The target is a cyclic nucleotide-binding domain-containing protein from Gammaproteobacteria: MREGNTMKATGMERVHMLQNVPTFGGINDKVLSHLLSHSRTVEREAGEVIFREGDYTASMFVIEDGEVAIYKQKGGQDCLMVVLGEGECLGEMALFDYMPRSASALAQSDCRLIEITSQNLYDIYKQDMEQFALIQMNLGREIARRLRKADELCVKCPLKADADVKTFRQCQ

The starting design is a 70-residue minibinder: QFDDDEEVIFLAALNVIQFAKKDKDPEGVKKLIRLMSKQLGISEEDFRAALDEVYREYFGPGSFEEFLNS

Predicted structure:
């Protein structure tokens, strides 16, 4: 049986996958189809870099297939923070603050990713501002949730004055 | 609870400012402010105040309203 010639079916599978990503929850098929038609597919072999801590790139990625490992350098050592899988996203912070990447992303396995740039989101702004507003609110909620999670792992208050010591000696 | 709401408002304001700087569209930005304030559950006036505060702190000089009308 041959399904390789059904581009519409593949496109709709990708749209539905995006709708299950928190960033795109509640976003209609038309907007997502247009986004996908203008976004890049990025393929990486296991061990290849997607982006490095300190890079000045402003895009997010959705993992369509494979696994991606997130590393952050602490005390001169690369520390594994998390491994992300299919349907998860990474790199979205750079779309908000336009600061350098806060962590490195490396393919843990062979990967296919959808790259969504700030220009791709700006095109949605021009196409359908209500959908753009919803995407931005979803992103903000996700970032706020992640900040709460990181805060729960850290002692909140006593070590602000010792932040330099922690940064200098941190790998634990 | 309030810290989470403030973070979302801050991120929403930052995003509006960044898109306004990229392709200044005063009428589009006014509509976006209305849509986002509705989603945030705050008044347009409060969101505009947040926009001016964030702009002044991170981009300045002046307010976001002054930037948009320049």
């Amino acid at each position: 049986m041959r399904e390789g010639n059904t581009m519409k079916a593949t496109g709709m599978e990708r749209v539905h996958m995006l709708q299950n990503v928190p960033t795109f929850g509640g976003i209609n098929d038309k907007v997502l189809s247009h986004l996908l038609s203008h976004s890049r597919t990025v393929e990486r072999e296991a061990g290849e870099v997607i982006f490095r801590e300190g890079d000045y790139t402003a895009s997010m990625f959705v993992i369509e297939d494979g696994e991606v490992a997130i590393y952050k350098q602490k005390g001169g050592q690369d520390c594994l923070m998390v491994v992300l899988g299919e349907g998860e996203c990474l790199g979205e912070m750079a779309l908000f603050d336009y600061m350098p990447r806060s962590a490195s992303a490396l393919a843990q396995s062979d990967c296919r990713l959808i790259e969504i740039t700030s220009q791709n989101l700006y095109d949605i702004y021009k196409q359908d501002m209500e959908q753009f507003a919803l995407i931005q609110m979803n992103l903000g909620r996700e970032i706020a949730r992640r900040l709460r999670k990181a805060d729960e792992l850290c002692v909140k208050c006593p070590l602000k004055a010792d932040a330099d010591v922690k940064t200098f000696r941190q790998c634990q | 609870q309030f810290d989470d709401d403030e973070e979302v408002i801050f991120l929403a304001a930052l995003n509006v400012i960044q898109f306004a700087k990229k392709d200044k569209d005063p009428e589009g930005v006014k509509k976006l402010i209305r849509l986002m304030s509705k989603q945030l559950g705050i008044s347009e006036e409060d969101f505009r105040a947040a926009l001016d505060e964030v702009y002044r702190e991170y981009f300045g000089p002046g307010s976001f309203e002054e930037f948009l009308n320049s």

The site is mostly helical and largely hydrophobic, running from Tyr122 and Tyr125 past Phe132 and Met137 to Arg141 and Arg148, with Phe96 and Tyr98 on a neighboring loop. Residues numbered above 70 here are the target's, and the rest are the binder's. All structures and binding effects are computed, not measured.

## Step 1: Positions 28 and 35

Gly28 grazes Tyr125 and Met129, while Leu35 rests on Met129 and Glu130. Consider Gly28 to Phe with Leu35 to Asn, which tends to worsen predicted binding. No reliable pose emerges. Crowding or lost hydrophobic contact could each be responsible.

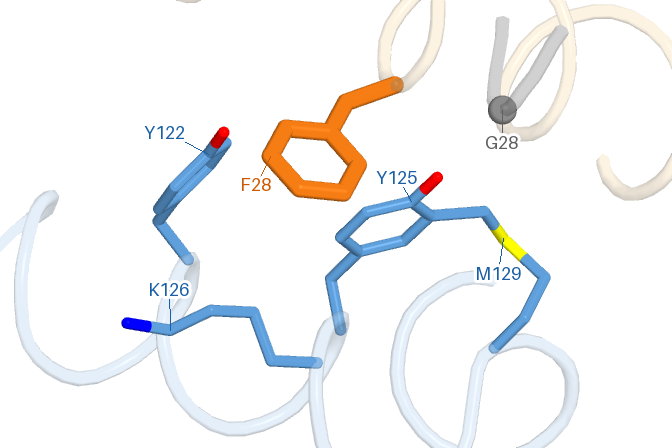
Gly28 to Phe, old residue gray and new orange, with target Tyr122, Tyr125, Lys126 and Met129 in blue. The close-ups each come from a single predicted structure, whose polar contacts are dashed; some don't hold up in repeat predictions, and the text doesn't count them.

## Step 2: Positions 18 and 28

Gln18 lies against Tyr98. It would seem that Gln18 to Tyr, again with Gly28 to Phe, leaves predicted affinity lower. The pose is again uncertain, and suspicion falls on the shared Phe28, though neither step isolates it.

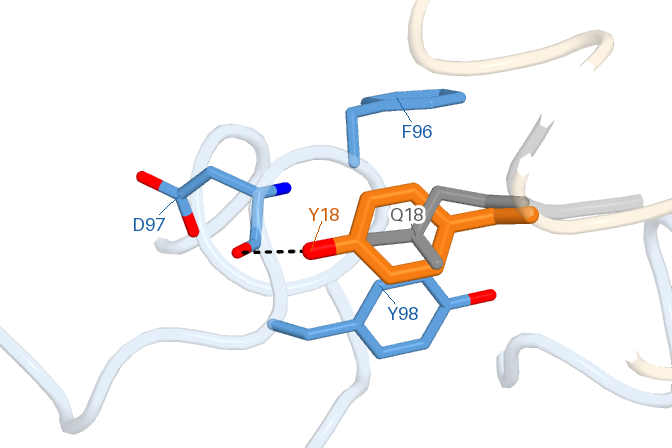
Gln18 to Tyr, with target Phe96, Asp97 and Tyr98.

## Step 3: Position 24

Lys24 sits in a loop without lasting target contact. In a word, the prediction for Lys24 to Pro is neutral. Proline finds no partner either, though the pose shifts and Leu11 leaves Phe96. The starting design stays.

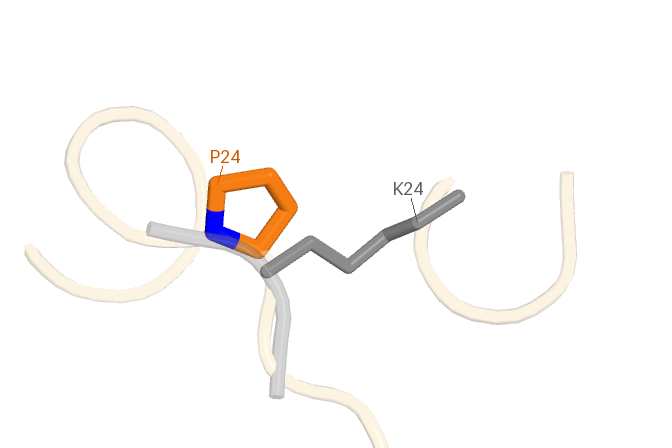
Lys24 to Pro, with no target residue close enough to draw.

## Step 4: Position 11

Leu11, on the first helix, touches Phe96, Gly140 and Ile143. With Leu11 to Phe, predicted affinity rises, giving a new running best. The ring keeps those contacts and adds Ala144 and Leu147, probably filling the hydrophobic space over Gly140 more completely.

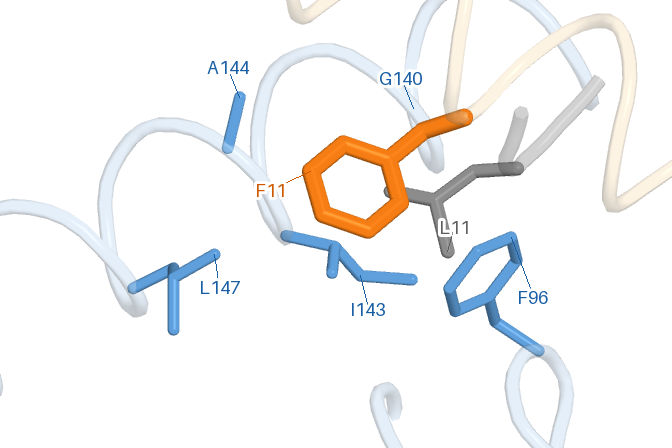
Leu11 to Phe, with target Phe96, Gly140, Ile143, Ala144 and Leu147.

## Step 5: Position 39

Gln39, on the second helix, leans on Met137. Consider Gln39 to Met, which improves modelled binding and is carried forward. Methionine covers Ala133, Leu134 and Met137, and Leu35 gains Ala133. This greasy patch presumably suits a thioether better than an amide.

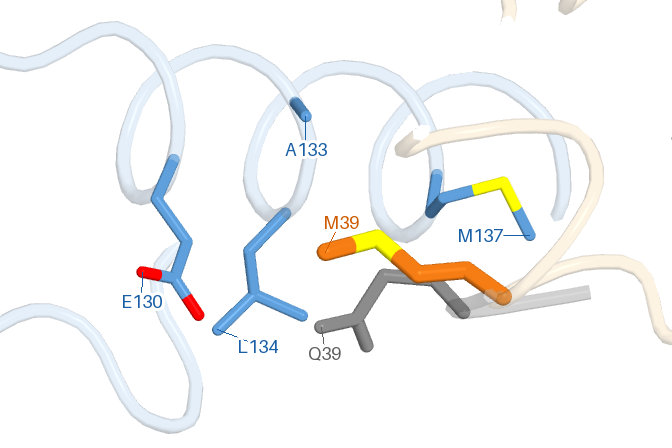
Gln39 to Met, with target Glu130, Ala133, Leu134 and Met137.

## Step 6: Positions 18 and 32

Gln18 now touches Phe96 and Asp97, and Leu32 sits on Phe132 and Ala133. It would seem that Gln18 to Lys with Leu32 to Gln leaves computed affinity far lower. Lys18 hydrogen-bonds to the backbone of Leu95, and Gln32 to that of Met129. Those bonds may not repay the cost of burying polar groups, but the swaps cannot be separated.

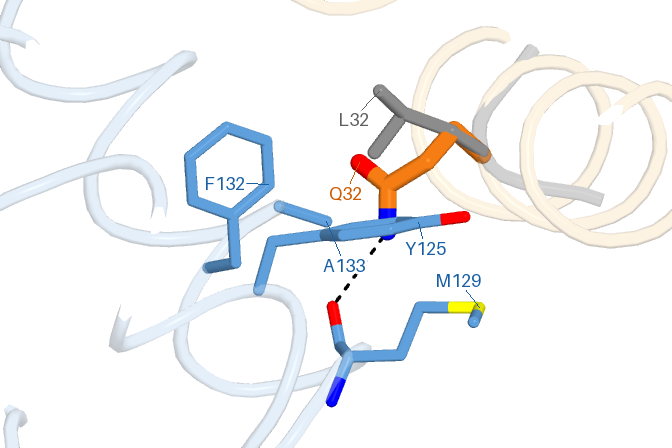
Leu32 to Gln, with target Tyr125, Met129, Phe132 and Ala133.

## Step 7: Position 31

Lys31 lies along Met129. If I had to sum up the prediction for Lys31 to Arg, it'd be neutral. Arginine offers the same contact and charge, and the swap is not kept.

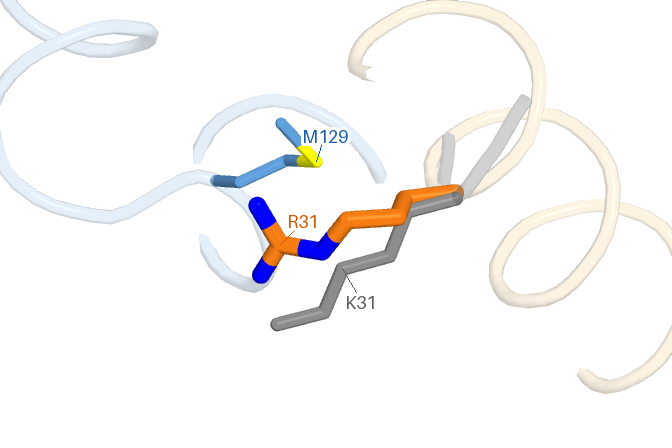
Lys31 to Arg, with target Met129.

## Step 8: Position 28

Gly28 only brushes Tyr125 and Met129. For the Gly28 to Tyr variant, predicted affinity falls. Tyrosine contacts both and hydrogen-bonds to the Tyr125 backbone, but Phe11 loses Ala144 and Met36 loses Ala133. A ring here may prop the interface apart, which would also fit both Phe28 results.

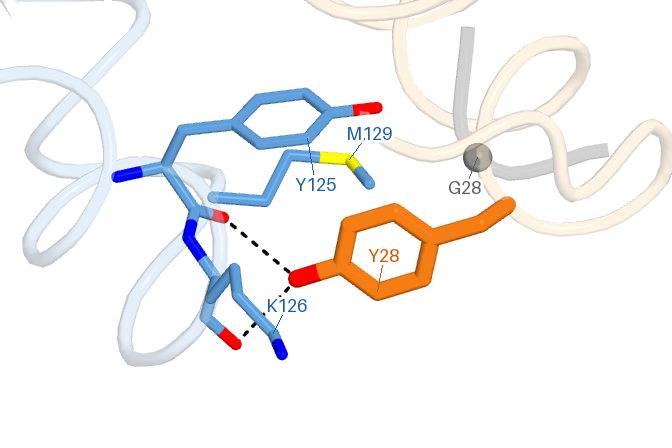
Gly28 to Tyr, with target Tyr125, Lys126 and Met129.

## Step 9: Position 7

Glu7 forms a salt bridge with Arg148. Consider Glu7 to Arg, which is expected to worsen binding. Arg7 has no stable partner, plausibly through charge repulsion. The binder shifts, Asp5 takes over Arg148, and Phe11 loses Ile143 and Ala144.

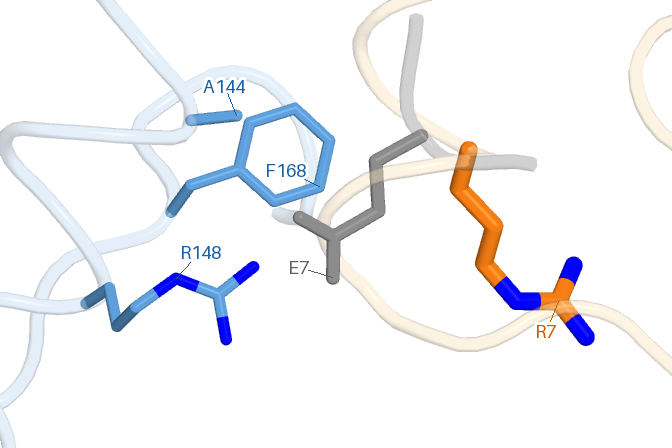
Glu7 to Arg, with target Ala144, Arg148 and Phe168.

## Step 10: Position 36

Met36 nestles against Ala133, Gln136 and Met137. It would seem that Met36 to Lys leaves predicted affinity far lower. There is no trustworthy pose to inspect, but burying a charge in this uncharged patch is the likely cost.

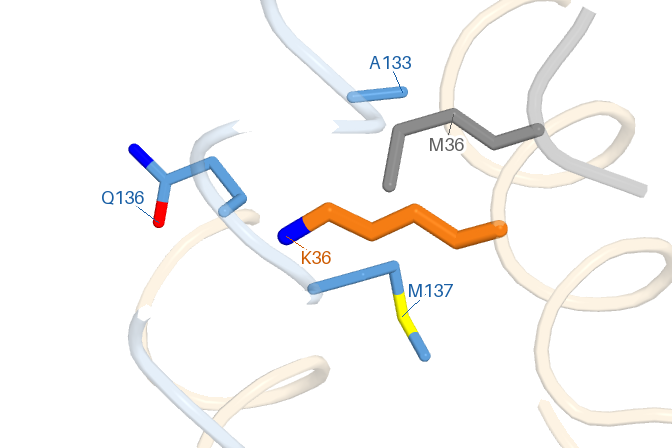
Met36 to Lys, with target Ala133, Gln136 and Met137.

## Step 11: Positions 14 and 32

Leu14 touches Phe96, and Leu32 covers Phe132 and Ala133. In a word, Leu14 to Met with Leu32 to Ala is computed to be worse. The binder shifts, Met14 has no lasting contact, and Ala32 merely skims Met129. Lost packing at either position could explain it.

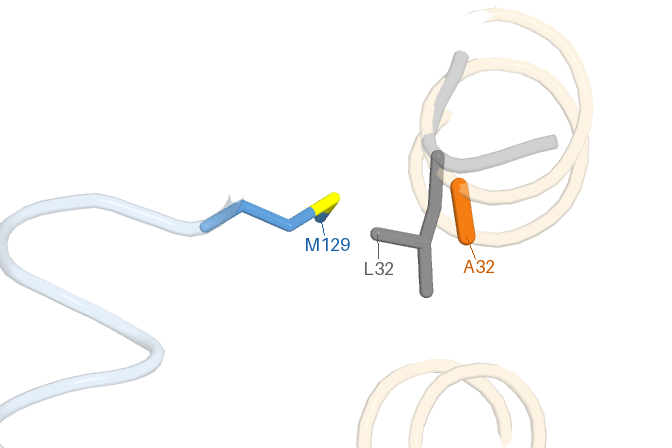
Leu32 to Ala, with target Met129 and the old binder laid onto the new pose.

## Step 12: Position 2

Phe2 has no regular partner on the target. With Phe2 to Tyr, predicted affinity stays level. Tyrosine is equally unengaged, and the running best stands.

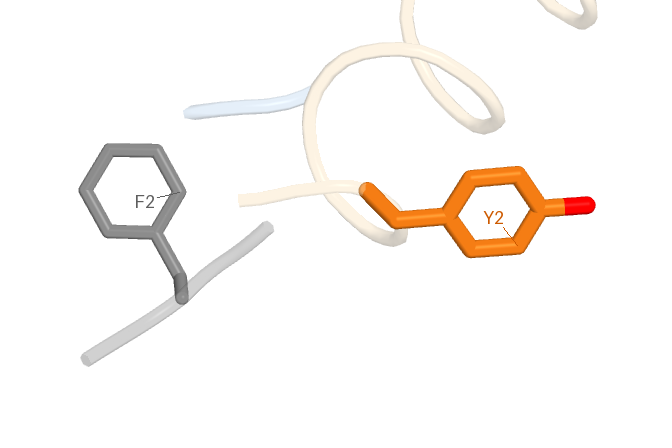
Phe2 to Tyr, with the old binder overlaid on the new pose and no target residue nearby.

## Step 13: Position 36

Met36 spans Ala133, Gln136 and Met137. Consider Met36 to Thr, which tends to worsen modelled binding. Threonine scarcely reaches Ala133 and Met137, and the Glu7 salt bridge goes. Together with the lysine result, this suggests a need for both length and nonpolar character.

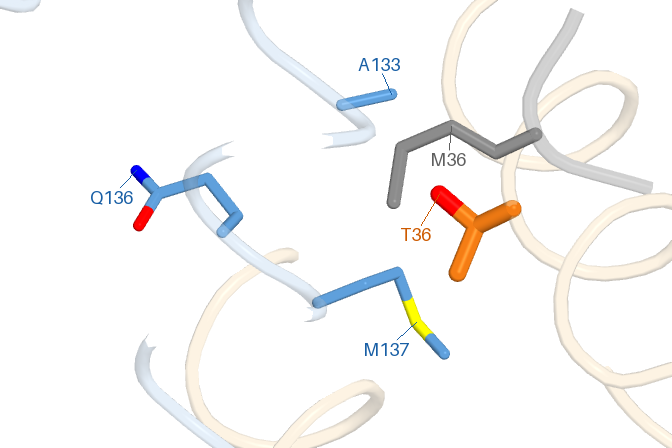
Met36 to Thr, with target Ala133, Gln136 and Met137.

## Step 14: Positions 21 and 40

Lys21 rests on Tyr98, and Leu40 on Met137. It would seem that Lys21 to Gln with Leu40 to Lys leaves expected affinity lower. Gln21 lets go of Tyr98, while Lys40 keeps Met137 but brings positive charge near Arg141. Either could hurt.

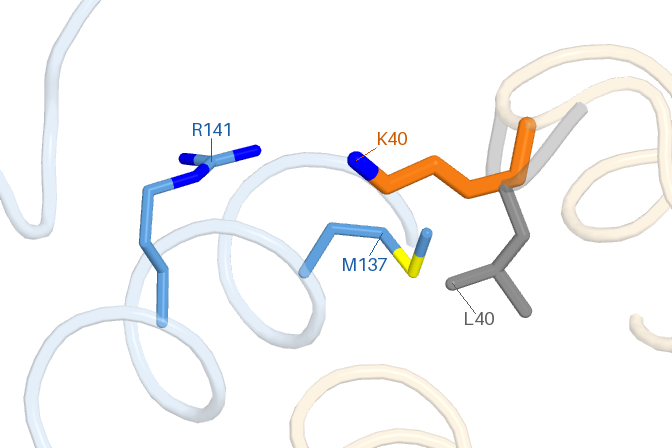
Leu40 to Lys, with target Met137 and Arg141.

## Step 15: Position 3

Asp3 makes no persistent target contact. My word for the predicted effect of Asp3 to Ser is neutral. Serine also stays off the interface and is not retained.

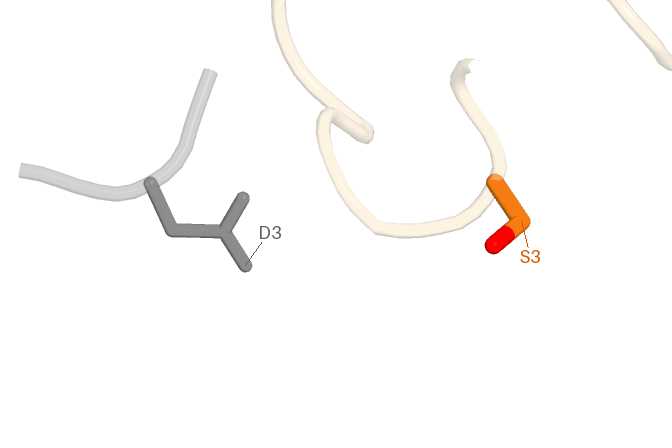
Asp3 to Ser, with the old binder overlaid on the new pose and no target residue nearby.

## Step 16: Position 19

Phe19 sits against Tyr122 and Phe132. For the Phe19 to Lys variant, predicted affinity falls steeply. Lysine touches both rings, but the binder moves, parting Glu7 from Arg148 and Phe11 from Ile143. A flexible, charged chain is probably a poor substitute in this aromatic cluster.

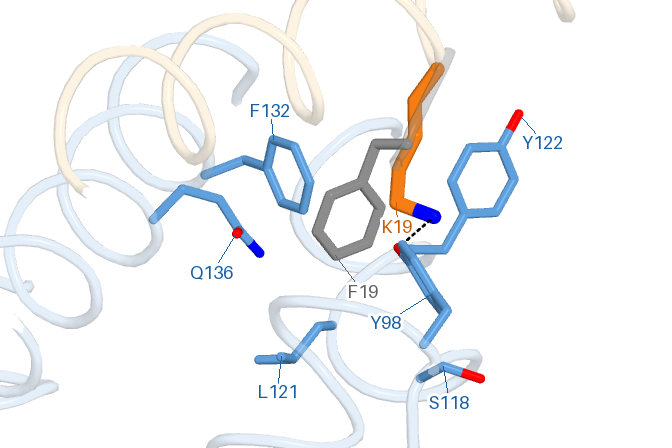
Phe19 to Lys, with target residues including Leu121, Tyr122 and Phe132.

## Step 17: Positions 2 and 32

Phe2 is unengaged, while Leu32 contacts Phe132 and Ala133. Consider Phe2 to Pro with Leu32 to Phe, which improves predicted binding and becomes the running best. Pro2 stays off the target, whereas Phe32 adds Tyr125, Met129 and Gln136. Asp5 gains a salt bridge to Arg141, though Glu7 loses Arg148 and Phe11 loses Ala144 and Leu147. The broader packing of Phe32 is a plausible cause, but neither swap is tested alone.

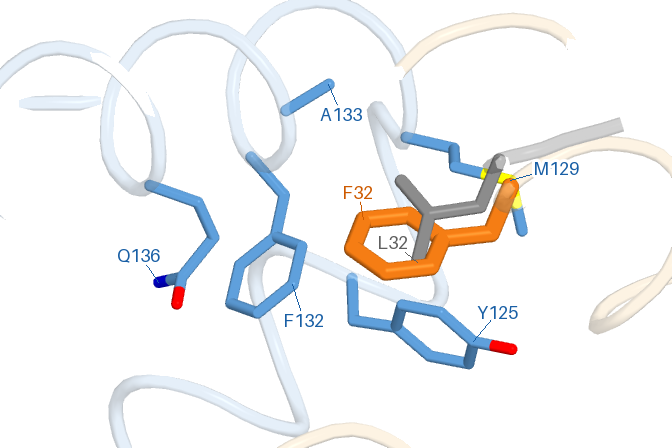
Leu32 to Phe, with target Tyr125, Met129, Phe132, Ala133 and Gln136.

## Step 18: Positions 22 and 31

Lys22 just reaches Gln119, and Lys31 lies on Met129. It would seem that Lys22 to Met with Lys31 to Arg leaves predicted affinity far lower. Arg31 keeps Met129, Met22 settles on Tyr122, and the pose shifts, breaking the bridge between Asp5 and Arg141. Since Arg31 alone is neutral in an earlier background, I suspect Met22, though the contacts do not explain so large a drop.

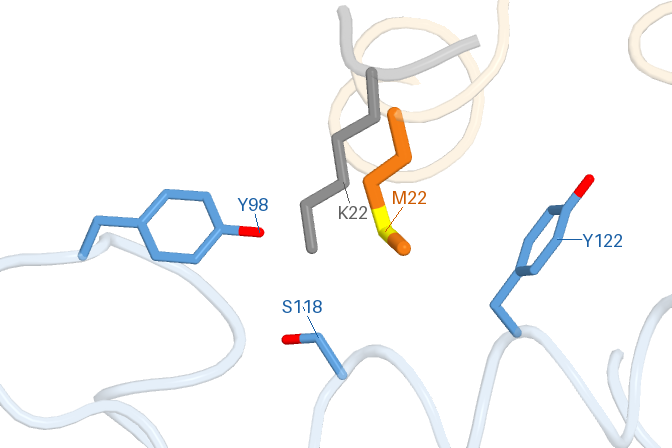
Lys22 to Met, with target Tyr98, Ser118 and Tyr122 and the old binder laid onto the new pose.

## What the target wants

The best design comes from step 17 and carries Phe2 to Pro, Leu11 to Phe, Leu32 to Phe and Gln39 to Met. It has a confidently modelled interface and is predicted to bind far better than the start.

Its sequence is: QPDDDEEVIFFAALNVIQFAKKDKDPEGVKKFIRLMSKMLGISEEDFRAALDEVYREYFGPGSFEEFLNS

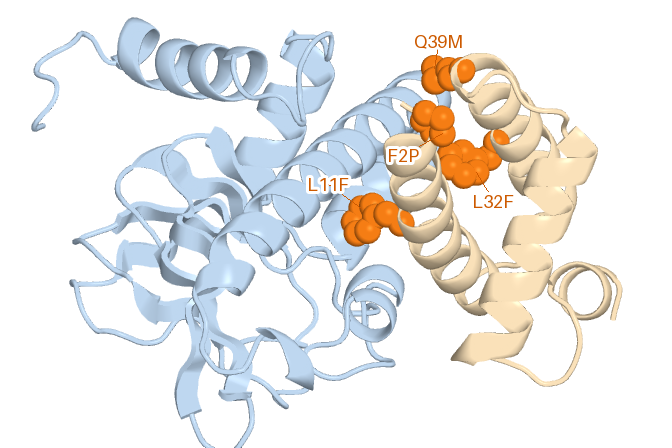
The final complex, target pale blue and binder pale orange, with side chains that differ from the start as orange spheres.

The predictions favor a broad hydrophobic face across two binder helices. Aromatic rings suit position 11 against Phe96 and Ile143, position 19 against Tyr122 and Phe132, and probably position 32 against Tyr125 and Phe132. Long nonpolar chains suit the patch around Met137, with methionine at 36 and 39 and, less certainly, leucine at 40.

Polar contacts frame this face in the final model, although their individual worth is untested. Asn15 hydrogen-bonds to Gln136, and Gln18 to Ser118 and the Phe96 backbone. Asp4 pairs with Arg148, Asp5 with Arg141, and Asp23 and Asp25 with Lys126.

The predictions argue against positive charge at 7, 19 and 36, a short polar chain at 36, and a ring in place of Gly28. Paired swaps also cast doubt on small or polar residues at 32, lysine at 40 and methionine at 22. The single swaps at 2, 3, 24 and 31 make little predicted difference.